# Designing a nanobody against an HPt domain-containing protein

The target is an HPt domain-containing protein from *Noviherbaspirillum autotrophicum*.

Target sequence: MREDSAPALGADAGACAEELDVVRGMFGAAFAELATLYRNDGMPRIESLRHAGAARDCAHVAKIAHALGGSSISIGASGLALLCKELELCAKAGELGDFGTRLAAIETEYGRISRKLQAMLQADTIDNGMTFKQQG

Starting nanobody, numbered sequentially along the chain: EVQLVESGGGLVQPGGSLRLSCAASDYTSSTVGSGWYRQAPGKGREFVAAITSTGPTFYADSVKGRFTISRDNSKNTVYLQMNSLRAEDTAVYYCAALTYLIVLKIYWGQGTQVTVSS

Here is the predicted structure of the unmutated complex.
Amino acid sequence: MREDSAPALGADAGACAEELDVVRGMFGAAFAELATLYRNDGMPRIESLRHAGAARDCAHVAKIAHALGGSSISIGASGLALLCKELELCAKAGELGDFGTRLAAIETEYGRISRKLQAMLQADTIDNGMTFKQQG
Amino acid sequence: EVQLVESGGGLVQPGGSLRLSCAASDYTSSTVGSGWYRQAPGKGREFVAAITSTGPTFYADSVKGRFTISRDNSKNTVYLQMNSLRAEDTAVYYCAALTYLIVLKIYWGQGTQVTVSS
């Protein structure tokens, strides 16, 4: 089940948490460095995206969306990467009529990913107990 | 569907070098990250090195300065150059590729044995 209707912003809508874990498993100890790089780069890119969209600069919107999408897929944030890809395609077509809605969705999802990454990094430094319990 | 084939493992003396190769069916269009892992007998799988499609490389502390990961997209191949090998580098080395076509998925190779022994 699922279940009941929750707000349509669900963190489980795109299997995001599982995909972050896949990338964490791939990068091991280096995941913290990758996640930190992602978080440090993301907000400036979102601000640049806001400015480019306000200026109706389709070429610049497309470039920024492409860059944010690429880094998002590399960290395992495929839902965010899809949002960025959709914006990139619209911008390449010269169509920014729904830019505000698309930017808001990107900002919301980036915030969710950033908080999940922060929580994953903190759990790595503190919590060994639950995985140790799993010795079956 | 991505298939990964590792090669280049073998027996080498301490201080020696080996170059592992991982050939894939498609590193250039859907691959967003590639990496190497190793597993010694009786131990868990350990991260060794990774390279993202956007360029950054990452290494485990135990191999920094000795191992180098690289990618040749024209050959769909990822390499691990291993220099200054030590006995503790003995393990089965696995290649992995992180792909995104419809979903994000990681593919693993079958592994290649590296044995560092005097």

All structures and outcomes here are computed rather than measured, with each substitution judged at a predicted binding interface.

## 1. F58W and I106V

In the starting nanobody, F58 in CDR2 lies against the target's F27, A30, E33 and L34, while I106 in CDR3 touches the target's V22 and M26. This design enlarges the first to tryptophan and shortens the second to valine.

The pair is predicted to be strongly deleterious, and no reliable complex emerges. The indole may be too large for its site, or valine too short to reach, but the effects cannot be separated. The starting nanobody remains the working design.

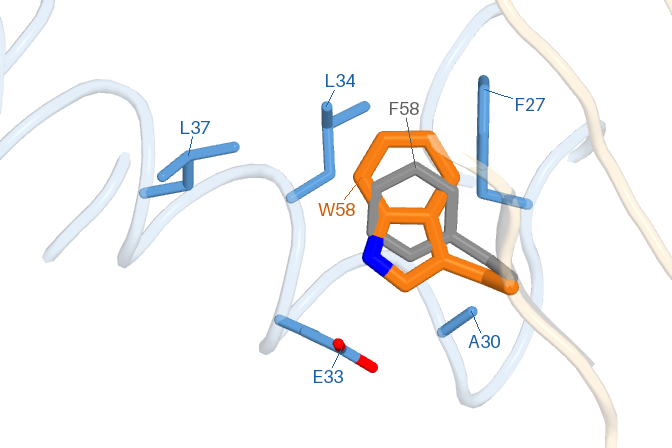
F58W near the target's F27, A30, E33, L34 and L37, with the variant overlaid on the earlier pose; in close-ups the old side chain is gray, the new one orange and target residues blue. Here and below, any dashes link polar atoms that lie close in one sampled model; a bond that most other predictions lack is treated as absent in the text.

## 2. G33A and L104F

The binder's G33, in CDR1, only grazes the target's M26. L104, in CDR3, rests on the target's E19 and G76.

Together, these substitutions are predicted to be beneficial. The new methyl of A33 meets the target's F27, and F104 keeps the leucine's contacts while extending to V22, V23 and I73. The binder's F58 slips off A30. Both changes plausibly bury more nonpolar surface, with the phenyl ring bridging separate helical stretches of the target, though neither can be credited alone. Both are carried into the new working design.

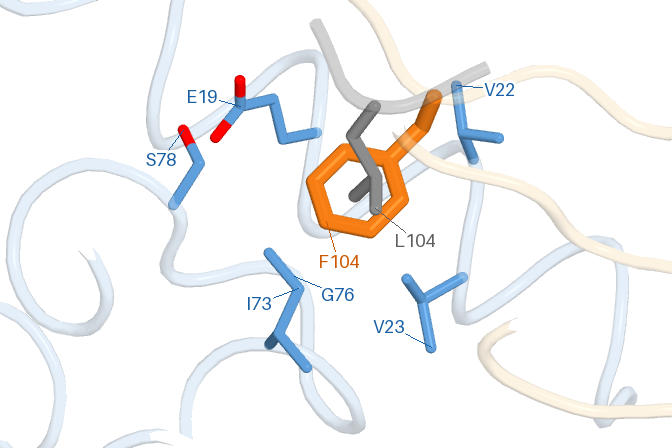
L104F among the target's E19, V22, V23, I73, G76 and S78.

## 3. V32Y and Y100M

V32 in CDR1 contacts the target's I73 and S74, and Y100 in CDR3 covers the neighboring I73 and S78. This design adds an aromatic ring at one position and removes one at the other.

The predicted effect is deleterious, so neither substitution is kept. Y32 still touches I73 and makes a backbone hydrogen bond with S74, and the binder's F58 regains A30. M100, however, reaches only S78. A flexible methionine may cover I73 less well than a broad ring, although the tyrosine at 32 could also carry a cost.

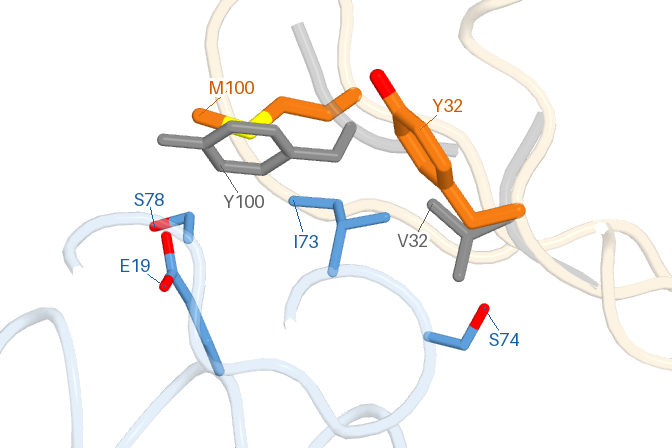
Y100M and V32Y near the target's E19, I73, S74 and S78, with the old binder overlaid on the new pose.

## 4. V32L and L98I

Here V32, beside the target's I73 and S74, grows to leucine. The binder's L98, a CDR3 residue lying on the target's V23 and M26, becomes isoleucine.

Conservative as they look, the substitutions are predicted to be strongly deleterious, and the nanobody can no longer be placed with confidence. Both alter where a side chain branches, which could matter in a close fit, but there are no trustworthy contacts to test that idea. The working design stands.

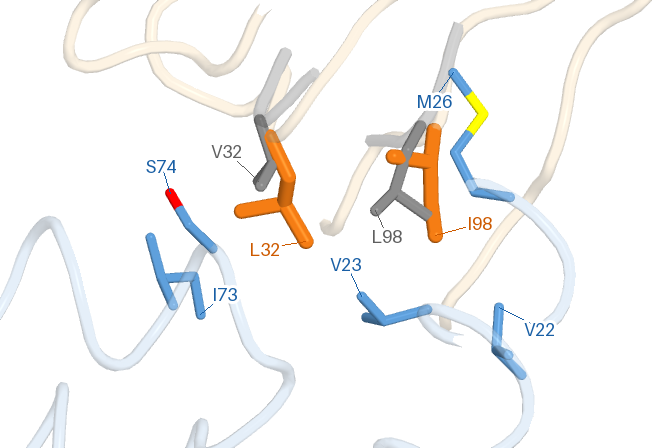
L98I and V32L near the target's V22, V23, M26, I73 and S74, with the variant overlaid on the earlier pose.

## 5. A33F

The binder's A33 touches the target's F27 with its methyl group. This design replaces it with a much larger phenylalanine.

The change is predicted to be neutral. F33 reaches both M26 and F27, but the binder's T52 loses F27 and its I106 loses V22. The ring seems to trade existing packing for its own, and alanine stays.

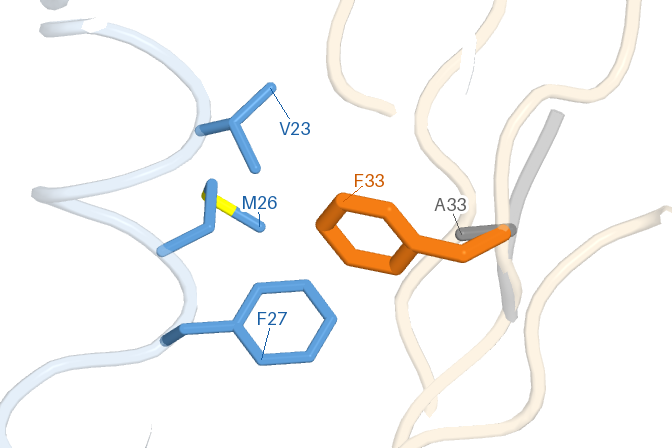
A33F beside the target's V23, M26 and F27, with the old binder overlaid on the new pose.

## 6. A33W and L98I

A33, against the target's F27, now becomes tryptophan. Alongside it, the binder's L98, which touches the target's V23 and M26, again becomes isoleucine.

This combination is predicted to be deleterious and is set aside. W33 contacts M26 and F27, and as with phenylalanine, the binder's T52 and I106 lose F27 and V22 respectively. I98 makes no persistent contact with the target, while framework residue W108 moves onto M26. Since the similar rearrangement in design 5 was neutral, L98I is a reasonable suspect, but the extra bulk of tryptophan may also contribute.

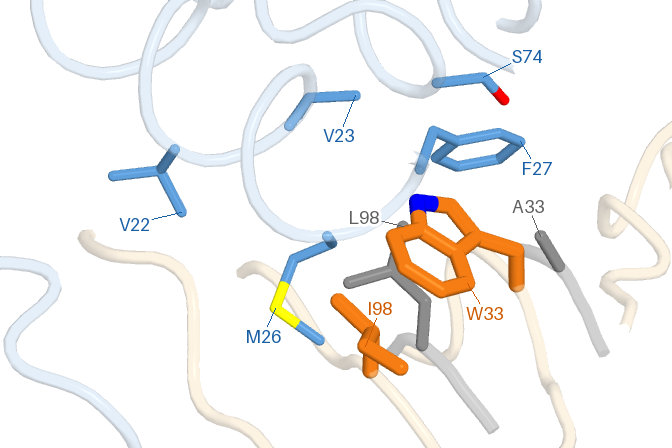
A33W and L98I near the target's V22, V23, M26, F27 and S74.

## 7. S34D and F58G

S34 in CDR1 lies at the fringe of the target's M26, and the binder's F58 sits on the target's F27, E33 and L34. The design introduces a negative charge at the first position and removes the side chain at the second.

A deleterious effect is predicted, and the working design is unchanged. D34 remains marginal to M26, and G58 only brushes F27, A30 and E33. The binder's F47 gains M26 and G28 and its T52 gains L34, while I106 loses V22. These shifts probably fail to replace the missing ring, though a carboxylate near a nonpolar patch could be unfavorable too.

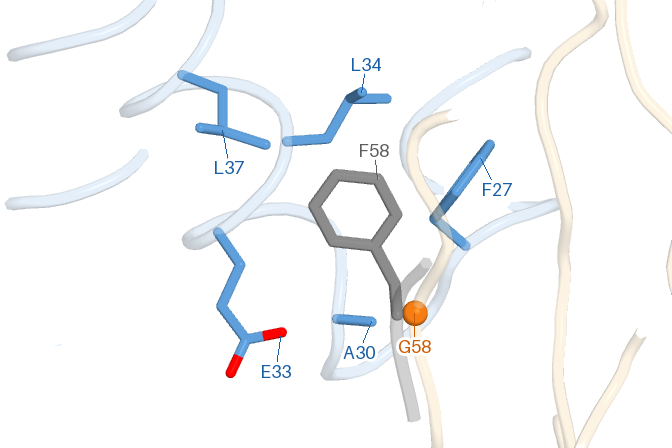
F58G facing the target's F27, A30, E33, L34 and L37.

## 8. F58I

This design changes only F58, exchanging the ring that covers the target's F27, E33 and L34 for a branched aliphatic side chain.

The substitution is predicted to be strongly deleterious and is dropped. I58 touches all the same residues plus A30, and the binder's Y37 gains a hydrogen bond to the backbone of F27. Nearby in CDR2, however, T52 loses F27 and P56 loses L37. A flat ring may seat this loop in a way isoleucine cannot. The contacts do not explain why this design fares worse than the one with glycine here.

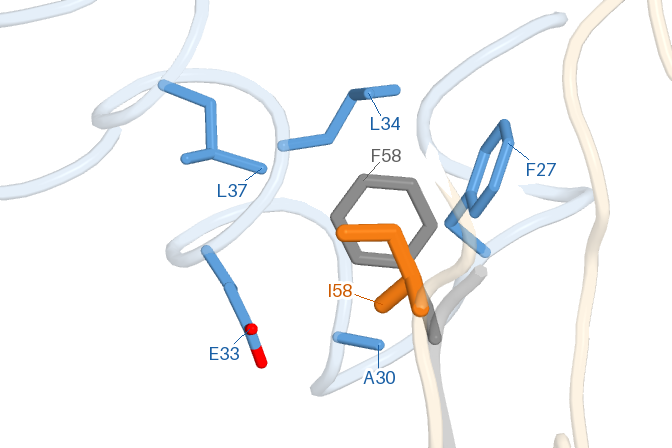
F58I facing the target's F27, A30, E33, L34 and L37.

## 9. T99V and I102G

Neither T99 nor I102, both in CDR3, makes a lasting contact with the target. One exchanges a hydroxyl for a methyl, and the other loses its side chain.

The prediction is neutral. V99 and G102 also stay clear of the target, which probably explains the tolerance. The working design keeps its original residues.

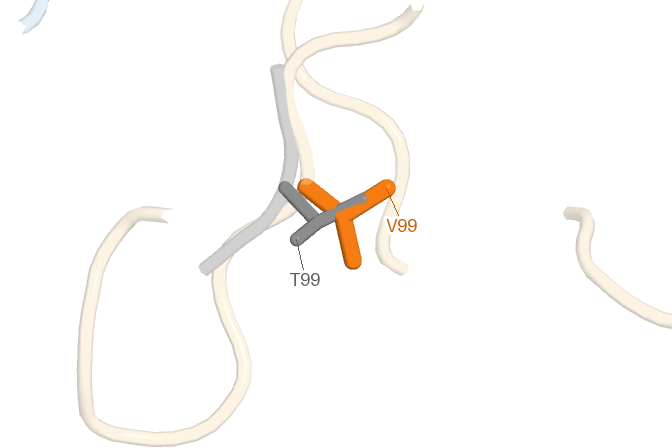
T99V, with no target residue close enough to be drawn.

## 10. A50H and F104L

A50 in CDR2 sits against the target's F27. The binder's F104, which spans the target's E19, V22, V23, I73 and G76, returns to leucine.

The pair is predicted to be strongly deleterious, leaving no dependable binding arrangement, and is not kept. Leucine at 104 was compatible with a defined complex in the starting nanobody, so suspicion falls more on histidine, a larger and polar group that may crowd F27. This design alone cannot establish that.

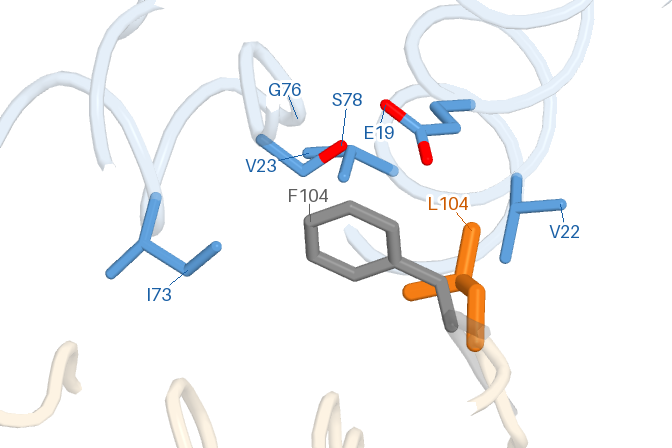
F104L near the target's E19, V22, V23, I73, G76 and S78, with the variant overlaid on the earlier pose.

## 11. Y100W

The binder's Y100 lies over the target's I73 and S78. Tryptophan offers a wider aromatic face and lacks the hydroxyl.

This substitution is predicted to be neutral. W100 preserves both contacts and reaches L82, without evident gain. Either ring appears sufficient to cover I73, which methionine did not do in design 3. Tyrosine is retained.

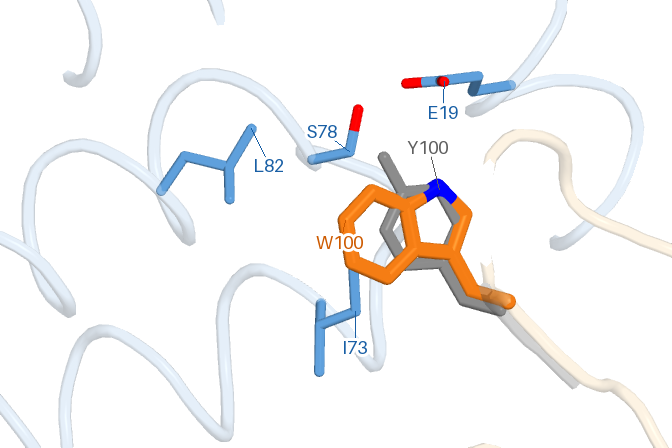
Y100W beside the target's E19, I73, S78 and L82.

## 12. F58Y and F104L

A hydroxyl is added to the binder's F58, on the target's F27, E33 and L34. F104 again reverts to leucine at the site formed by the target's E19, V22, V23, I73 and G76.

Together they are predicted to be strongly deleterious, and both phenylalanines stay. Y58 leaves F27 and lies on E33, L34 and L37, while the binder's P56 loses L37. L104 retreats to E19 and G76. Nonpolar packing is thus lost at both sites, and either loss could contribute.

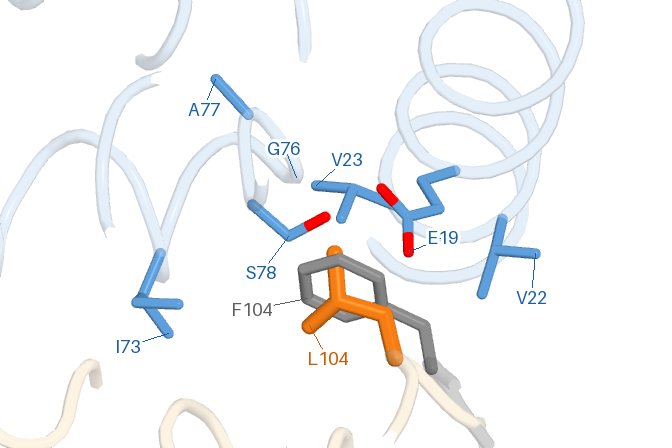
F104L among the target's E19, V22, V23, I73, G76, A77 and S78.

## 13. G35Y

G35, at the end of CDR1, has only a glancing contact with the target's M26. This design puts a full aromatic side chain there.

The substitution is predicted to be beneficial. Y35 lies against both M26 and F27, and the binder's W108 also comes onto M26, while its L98 gives up M26 and its I106 gives up V22. Glycine probably left a gap over this hydrophobic pair, which the ring fills well enough to outweigh the losses. Y35 joins A33 and F104 in the working design.

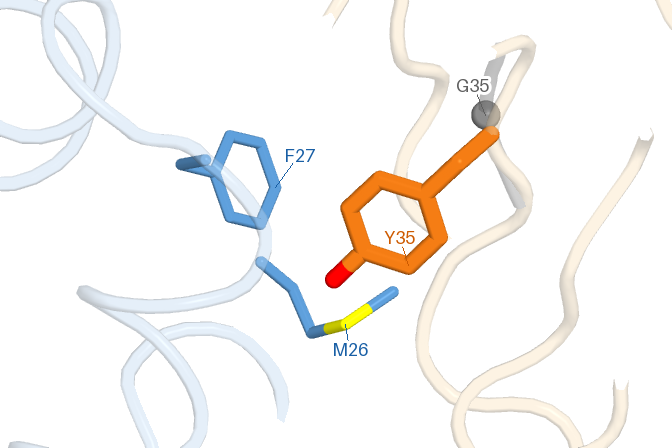
G35Y beside the target's M26 and F27.

## 14. F58Y

With Y35 in place, F58Y is now tested alone. The binder's phenylalanine still contacts the target's F27, E33 and L34.

The added hydroxyl is predicted to be strongly deleterious, and no credible complex is obtained. It may lack room or a hydrogen-bonding partner, which would fit the shifted ring in design 12. Taken with the isoleucine result, this suggests that the site needs the particular shape of phenylalanine, which is retained.

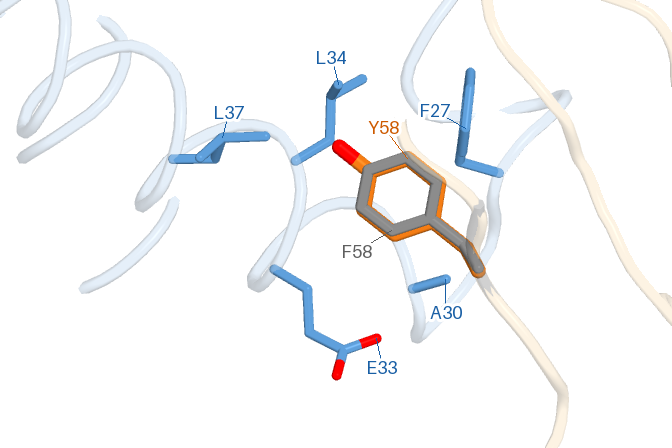
F58Y near the target's F27, A30, E33, L34 and L37, with the variant overlaid on the earlier pose.

## 15. Y35R

The binder's Y35, resting on the target's M26 and F27, becomes arginine, which is also large but is flexible and positively charged.

A strongly deleterious effect is predicted, with the nanobody's position left uncertain. Even glycine supported a defined complex, so losing the ring is unlikely to be the whole explanation. Burying a charge against methionine and phenylalanine is the more probable problem. Tyrosine stays.

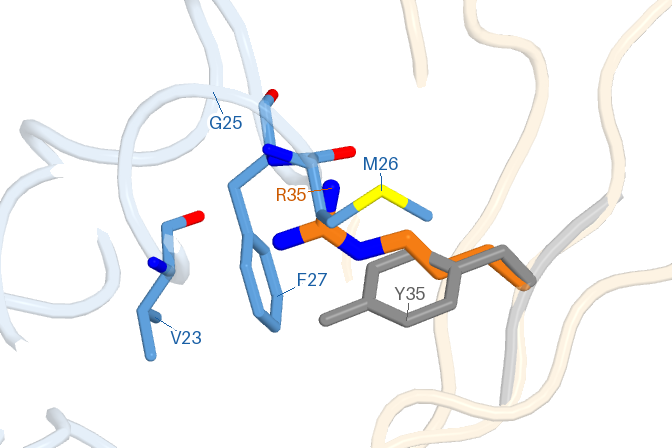
Y35R near the target's V23, G25, M26 and F27, with the variant overlaid on the earlier pose.

## The final design and what the target wants

The best nanobody overall is design 13, carrying G33A, G35Y and L104F. It is predicted to be a large improvement on the start, with a confidently modelled interface.

Final sequence: EVQLVESGGGLVQPGGSLRLSCAASDYTSSTVASYWYRQAPGKGREFVAAITSTGPTFYADSVKGRFTISRDNSKNTVYLQMNSLRAEDTAVYYCAALTYLIVFKIYWGQGTQVTVSS

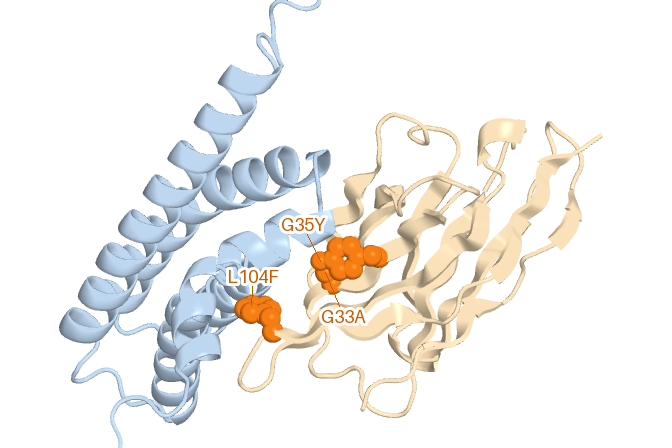
The final complex, with the target pale blue, the binder pale orange and side chains that differ from the start shown as orange spheres.

The predictions favor close, uncharged packing around the target's M26 and F27. The binder's Y35 covers both, while A33, F47, A50, T52 and F58 surround F27, and Y37, I106 and W108 meet M26. Y37 also hydrogen-bonds to the backbone of G25 and M26. At the edge, the binder's P56 touches L37 and its K64 forms a salt bridge with E33, though neither binder position was varied.

A further patch centers on the target's I73, contacted by the binder's V32, Y100 and F104. Tyrosine or tryptophan serves at 100. Valine at 32 and phenylalanine at 104 look preferable, although their alternatives were only tested in combination.

Above all, the predictions favor phenylalanine at binder position 58 and tyrosine at 35, with alanine sufficient at 33 and, less certainly, best kept at 50. They argue against a charge at 35, a hydroxyl or aliphatic replacement at 58, and isoleucine at 98, which appears only in deleterious pairs. Added bulk seems to help where it fills a gap, and an extra contact alone does not ensure a better design.